Q: The target is an HTH hxlR-type domain-containing protein from Oscillospiraceae.

Target sequence: MKSQNPRELSPVEVCFRLVGGKYKGAILWYLAKKGPLRFSELVKSLPQVNPKMLTQQLRAMELDGVVSRTVYPEVPLRVEYAITPFGASLFPVIQAAHQWGLNYVRGLPEEQAPHTPKSRPCYQEDWQP

Starting minibinder: DPLLDQLISQYRLAEARAQQLGRPQDARDSREAAYALRDAERANRRARRDGTPEAERESNRQYRRYFRLYDRAMERFERRLRAQ

Predicted starting complex, target first:
């Protein structure tokens, strides 16, 4: 998929190439709302996250130009991720997806809730990052 | 992976800076983070090559180790700042 010319995809597929990976939508949401975050802050914001997968998604998003990584030469080293202007242009899509997902989950029987508990802040009716 | 190799190198530079500043715990923390990240990437490469559930679980364990080391180092640093 990385080598495929984006002009050969439908417009929806182009968008999904950029935001459709595990955690990518949530990463964009938190970075847009909270500004730059350290890796550990992203892990804490994404309950039950797989750190290897998070690392891989951040790396892919950096290569796609939607996220930037900044390394501050402090002791101890401080590493931050921030949404880029290009990544920020995807936020309206992420917000719509979040709202649709919220409505969908609210319609499920309690025993069929997703792997993440409904008590997570992102599933609350008044959730704001 | 050149992006992660760069980060590993930055941790080794932070180790050297900590040594120059006379901050041995920060130097140890930086070195341990560099090695843990390197080990996690090596385990990831093995998991991609081997494709077994066991290799994947080991790769996940190594990334969790890196994260815990990083988080503990930042906690120690933040505690030191509050004590100033």
């Amino acid at each position: 998929m990385k080598s495929q010319n984006p002009r050969e995809l439908s417009p929806v597929e182009v968008c999904f190439r950029l935001v459709g990976g595990k955690y990518k939508g949530a990463i964009l949401w938190y970075l847009a709302k909270k500004g730059p975050l350290r890796f550990s802050e992203l892990v804490k914001s994404l309950p039950q996250v797989n750190p290897k997968m998070l690392t891989q998604q951040l790396r892919a998003m950096e290569l796609d130009g939607v996220v930037s990584r900044t390394v501050y030469p402090e002791v101890p080293l401080r590493v931050e991720y921030a949404i880029t202007p290009f990544g920020a242009s995807l936020f309206p899509v992420i917000q719509a997806a979040h709202q649709w997902g919220l409505n969908y989950v609210r319609g499920l029987p309690e025993e069929q809730a997703p792997h993440t508990p409904k008590s997570r802040p992102c599933y609350q009716e008044d959730w704001q990052p | 992976d050149p992006l992660l190799d760069q980060l590993i190198s930055q941790y080794r530079l932070a180790e050297a800076r900590a040594q120059q500043l006379g901050r041995p715990q920060d130097a140890r923390d930086s070195r341990e983070a560099a090695y843990a990240l390197r080990d996690a990437e090596r385990a990831n490469r093995r998991a991609r090559r081997d494709g077994t559930p066991e290799a994947e679980r080991e790769s996940n364990r190594q990334y969790r180790r890196y994260f815990r080391l990083y988080d503990r180092a930042m906690e120690r640093f933040e505690r030191r700042l509050r004590a100033q």

A: All structures and binding effects here are computed by a prediction model, not measured in a laboratory.

Q: So if I introduce M74Y into the binder, does predicted binding go down?

A: No, it goes up, and this mutant becomes the parent. In the binder's third helix, methionine rests against the target's R38 and P76. Tyrosine keeps only the R38 contact, so the contacts don't readily explain the gain.

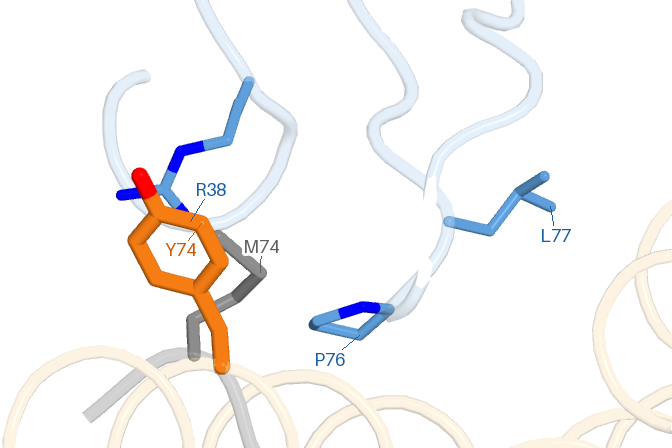
M74Y near R38, P76 and L77, with the old side chain gray, the new one orange and target residues blue. These views use one predicted model apiece and draw its polar contacts as dashes; the discussion ignores those that don't recur across predictions.

Q: Describe how Y63T binds compared with the parent.

A: It is predicted to bind far more weakly. Y63, also in the third helix, lies against the target's K52 and T55. With threonine, the binder cannot be placed reliably, leaving no new contacts to interpret. The parent stays.

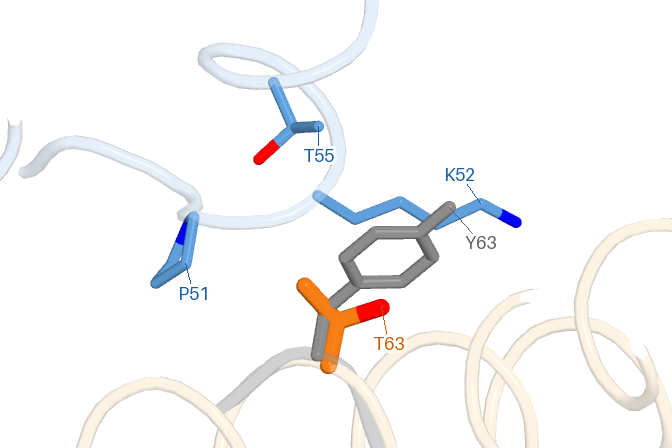
Y63T laid onto the parent's pose, beside the target's P51, K52 and T55.

Q: Does Y70F improve binding?

A: No, it is a predicted regression, and is dropped. This third-helix tyrosine hydrogen-bonds to the backbone of the target's V79. Phenylalanine lacks the hydroxyl and merely leans on V79. Losing that polar link may be the cost, despite new binder contacts at A73 and Y74.

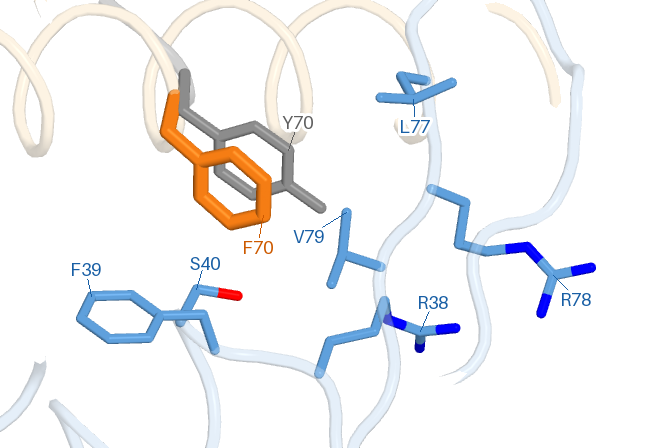
Y70F with the target's R38, S40 and V79.

Q: If I introduce A47L, does predicted binding go down?

A: Yes, sharply, so it is discarded. Both side chains only graze the target's K52 from the second helix. However, the binder's N44 loses its hold on K52, and its D1 stops packing against the target's R59, suggesting that the extra bulk disturbs neighboring contacts.

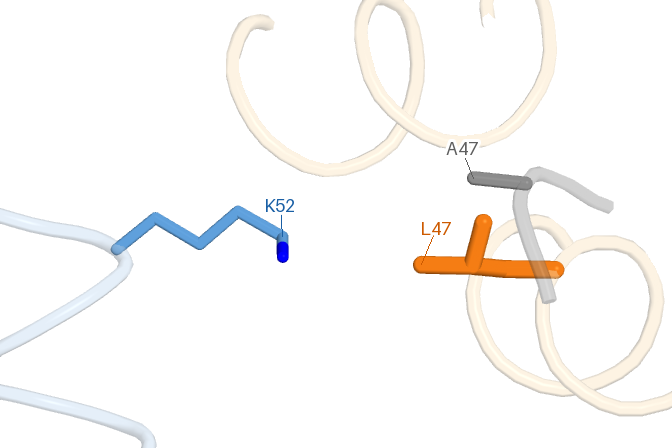
A47L beside the target's K52.

Q: How does F77Q compare with the parent?

A: It is predicted to bind more tightly and becomes the parent. Glutamine, late in the third helix, touches the target's P76 just as phenylalanine does. The binder's L21 now reaches the target's V75, and A73 reaches P76. The slimmer side chain may help this loop settle, though the same additions appear with A47L and cannot be the whole explanation.

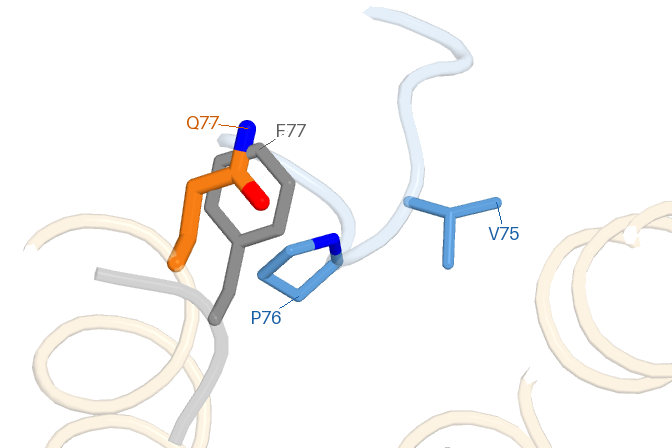
F77Q near the target's V75 and P76.

Q: Is Y70E an improvement?

A: Yes, a predicted improvement, and it is carried forward. Tyrosine packs against the target's R38 and V79 and bonds to the V79 backbone. Glutamate gives up V79 but forms a salt bridge with R38 and hydrogen bonds to the backbone and side chain of S40. The binder's L7 picks up V79, and its D71 meets S40. Taken with Y70F, this suggests the position rewards polar bonding more than a ring.

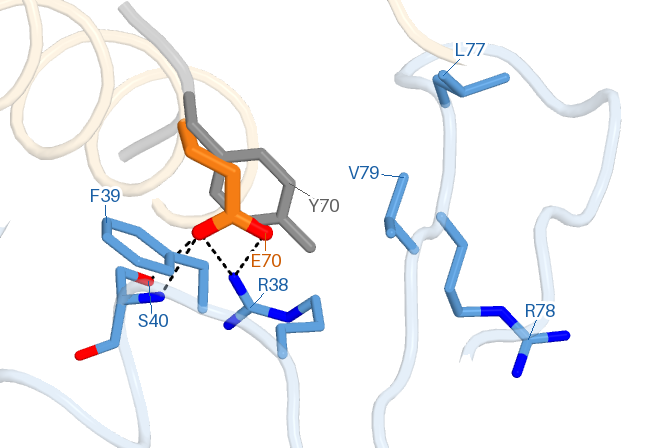
Y70E with the target's R38, S40 and V79.

Q: With R64F, does predicted binding go down?

A: No, it holds steady, and the parent is unchanged. This third-helix arginine rests on the target's P51. Phenylalanine does too and adds N50, so neither the charge nor the extra contact seems decisive.

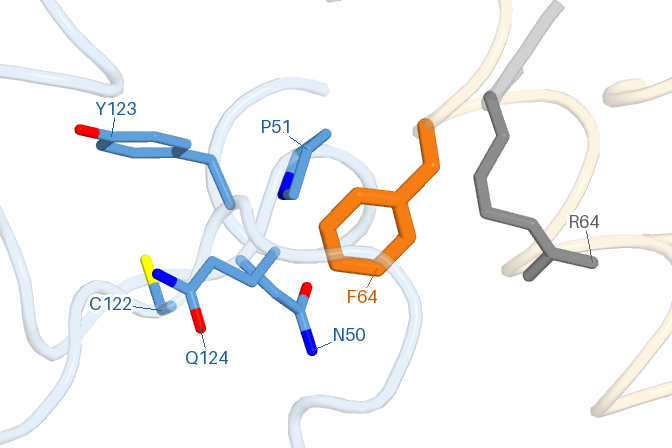
R64F beside the target's N50 and P51.

Q: Describe how Y63A binds relative to the parent.

A: Its predicted binding is about the same, and Y63 stays. Alanine still touches the target's P51 and K52 but loses T55, while the binder's N44 and S59 lose their hydrogen bonds to K52. The ring therefore looks dispensable here. Threonine's trouble may come from its branched shape, which suits helices poorly, although that swap has a different parent.

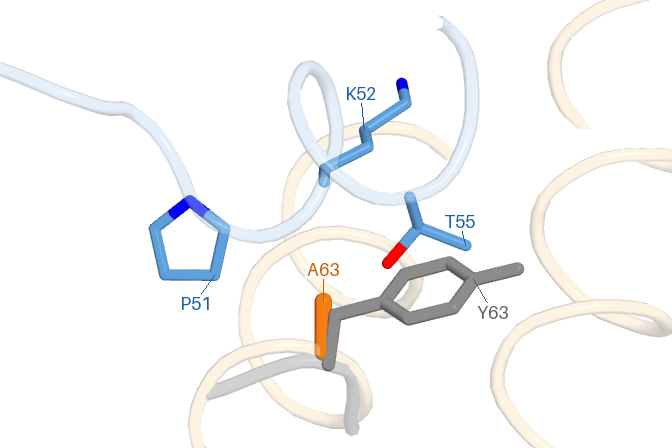
Y63A with the target's P51, K52 and T55.

Q: Does N44E improve binding?

A: No, it is predicted to be neither better nor worse, and is not kept. This second-helix swap trades a hydrogen bond to the target's K52 for a salt bridge to R59, and the binder's Q6 gains a bond to the target's R69. The changes apparently balance out.

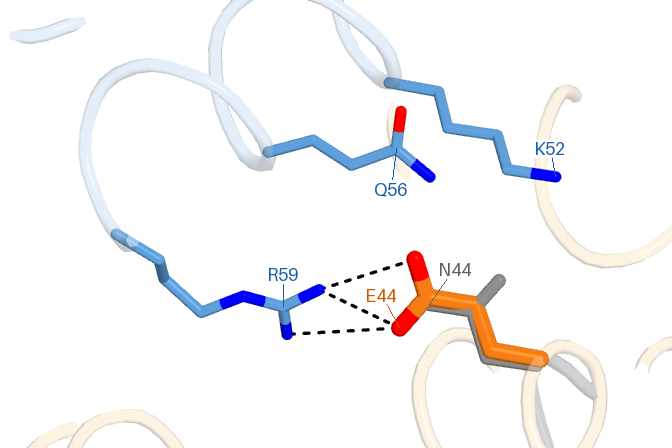
N44E near the target's K52, Q56 and R59.

Q: So if I introduce Y11F, does predicted binding drop?

A: No, it holds steady, and the parent stands. Either ring packs against the target's L77 from the first helix, so the hydroxyl seems unnecessary. The binder's D71 slips off the target's S40 without evident cost.

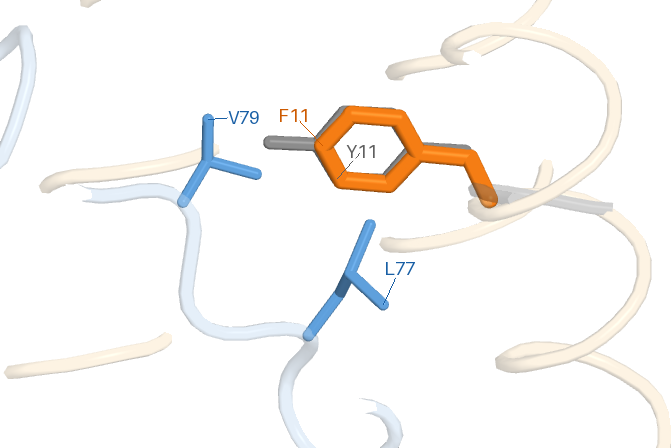
Y11F beside the target's L77 and V79.

Q: How does L7N bind compared with the parent?

A: Far more weakly in the prediction, so leucine stays. It lies in the first helix, against the target's R69 and V79. Asparagine hydrogen-bonds to R69 but loses V79. The binder's L3 also loses its backbone bond to R69, Q10 leaves the target's L77, and Y63 leaves its P51. A polar group seems a poor substitute for nonpolar packing on these strands.

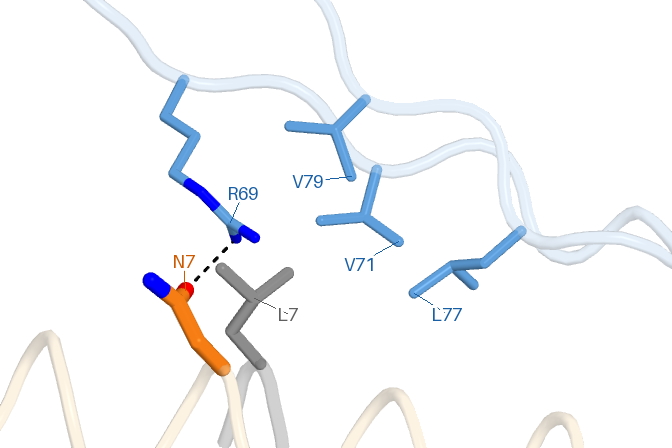
L7N with the target's R69, V71, L77 and V79.

Q: Does going back with Y74M improve binding?

A: No, the predicted result is about even, and tyrosine remains. In this parent it contacts the target's R38, P76 and R78 and bonds to the P76 backbone, while methionine touches only R38. The contacts don't explain the tie, but tyrosine's earlier advantage may depend on the surrounding residues.

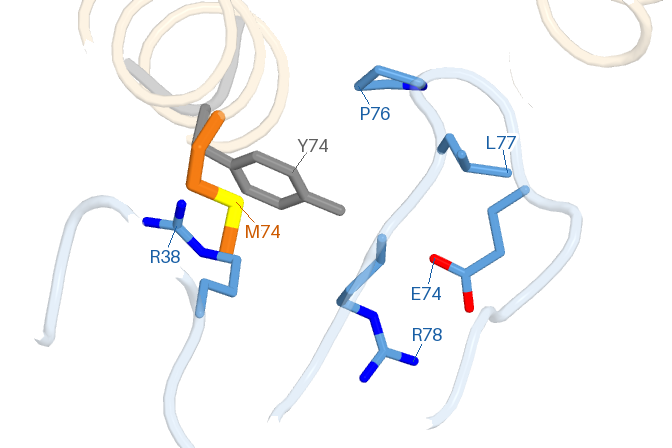
Y74M with the target's R38, P76 and R78.

Q: If I introduce R23A, does predicted binding go down?

A: Yes, it drops steeply, and the swap is rejected. From the loop after the first helix, R23 lies against the target's V75 and hydrogen-bonds to its backbone. Alanine makes no lasting contact. The binder's L3, Q10 and A14 also lose contacts with the target's R69, V71 and L77 respectively, so the arginine probably anchors that whole helix.

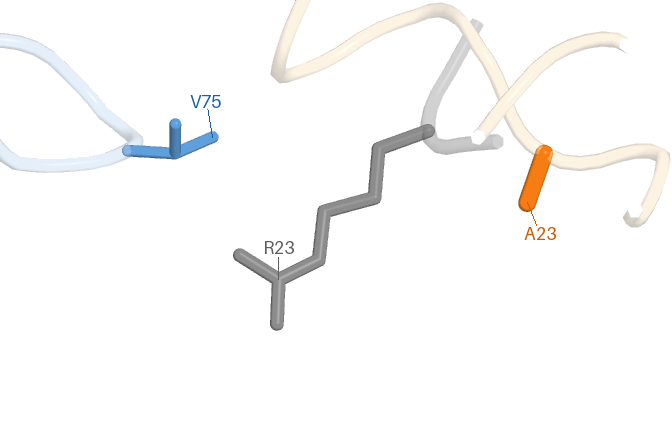
R23A beside the target's V75.

Q: Describe how R17L binds compared with the parent.

A: It is predicted to bind much as the parent does, and is not adopted. This first-helix arginine touches the target's P73 and bonds to its backbone, whereas leucine only brushes P73 and V75. That bond appears to matter less than the one from the binder's R23.

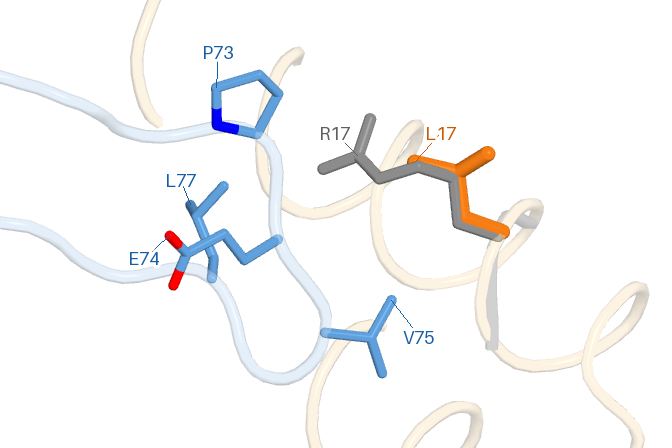
R17L near the target's P73, E74 and V75.

Q: Is L7I an improvement?

A: No, predicted binding is essentially unchanged, so the parent stays. Isoleucine keeps the target's R69 but loses V79, and the binder's R17 gains a bond to the target's E74 backbone. Since asparagine also loses V79, nonpolar character probably matters more than that particular contact.

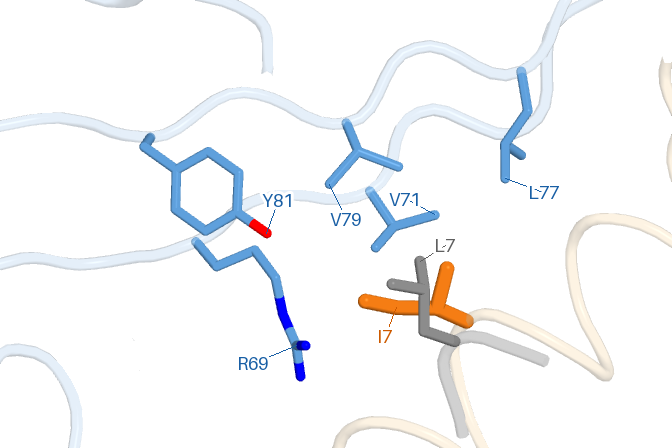
L7I with the target's R69, V71 and V79.

Q: With N60K, does predicted binding go down?

A: Yes, severely, and it is discarded. N60, in the third helix, sits against the target's K52. The mutant has no trustworthy pose, but repulsion between the lysines is a plausible cause.

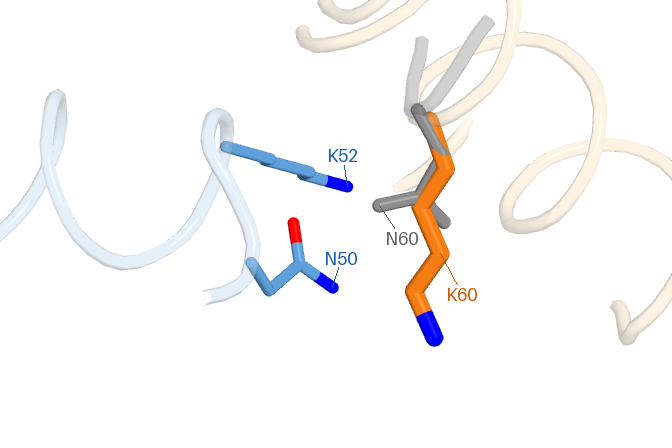
N60K laid onto the parent's pose, near the target's N50 and K52.

Q: Which design is best overall?

A: The one carrying M74Y, F77Q and Y70E. It is predicted to bind far better than the start, with a confidently modelled interface.

Final sequence: DPLLDQLISQYRLAEARAQQLGRPQDARDSREAAYALRDAERANRRARRDGTPEAERESNRQYRRYFRLEDRAYERQERRLRAQ

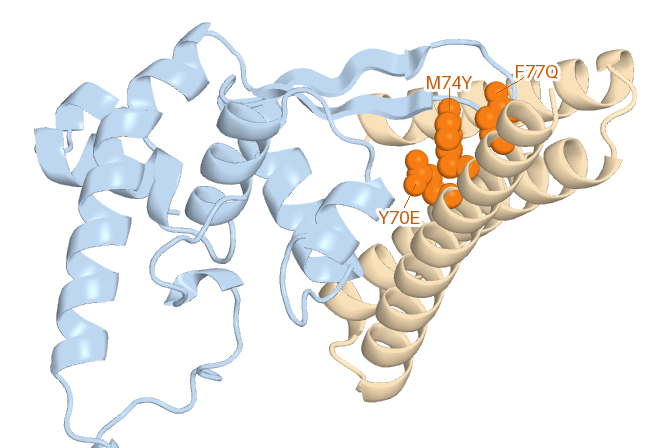
The final complex, with the target pale blue, the binder pale orange and side chains that differ from the start as orange spheres.

Q: What does this target want from a binder?

A: Along the target's strands and P73–L77 loop, the predictions favor leucine or isoleucine at binder position 7, an aromatic ring such as tyrosine or phenylalanine at 11, and arginine at 23 to grip the V75 backbone. At 70 they favor glutamate, pairing with the target's R38 and S40. Beside the target's P76, they prefer glutamine to phenylalanine at 77, while tyrosine at 74 helps only in some settings.

Binder positions 17, 44 and 64 tolerate the swaps tried, and 63 accepts tyrosine or alanine. The predictions argue against asparagine at 7, shortening 23 to alanine and phenylalanine at 70. Around the target's K52, they disfavor leucine's bulk at 47, a positive charge at 60 and threonine at 63.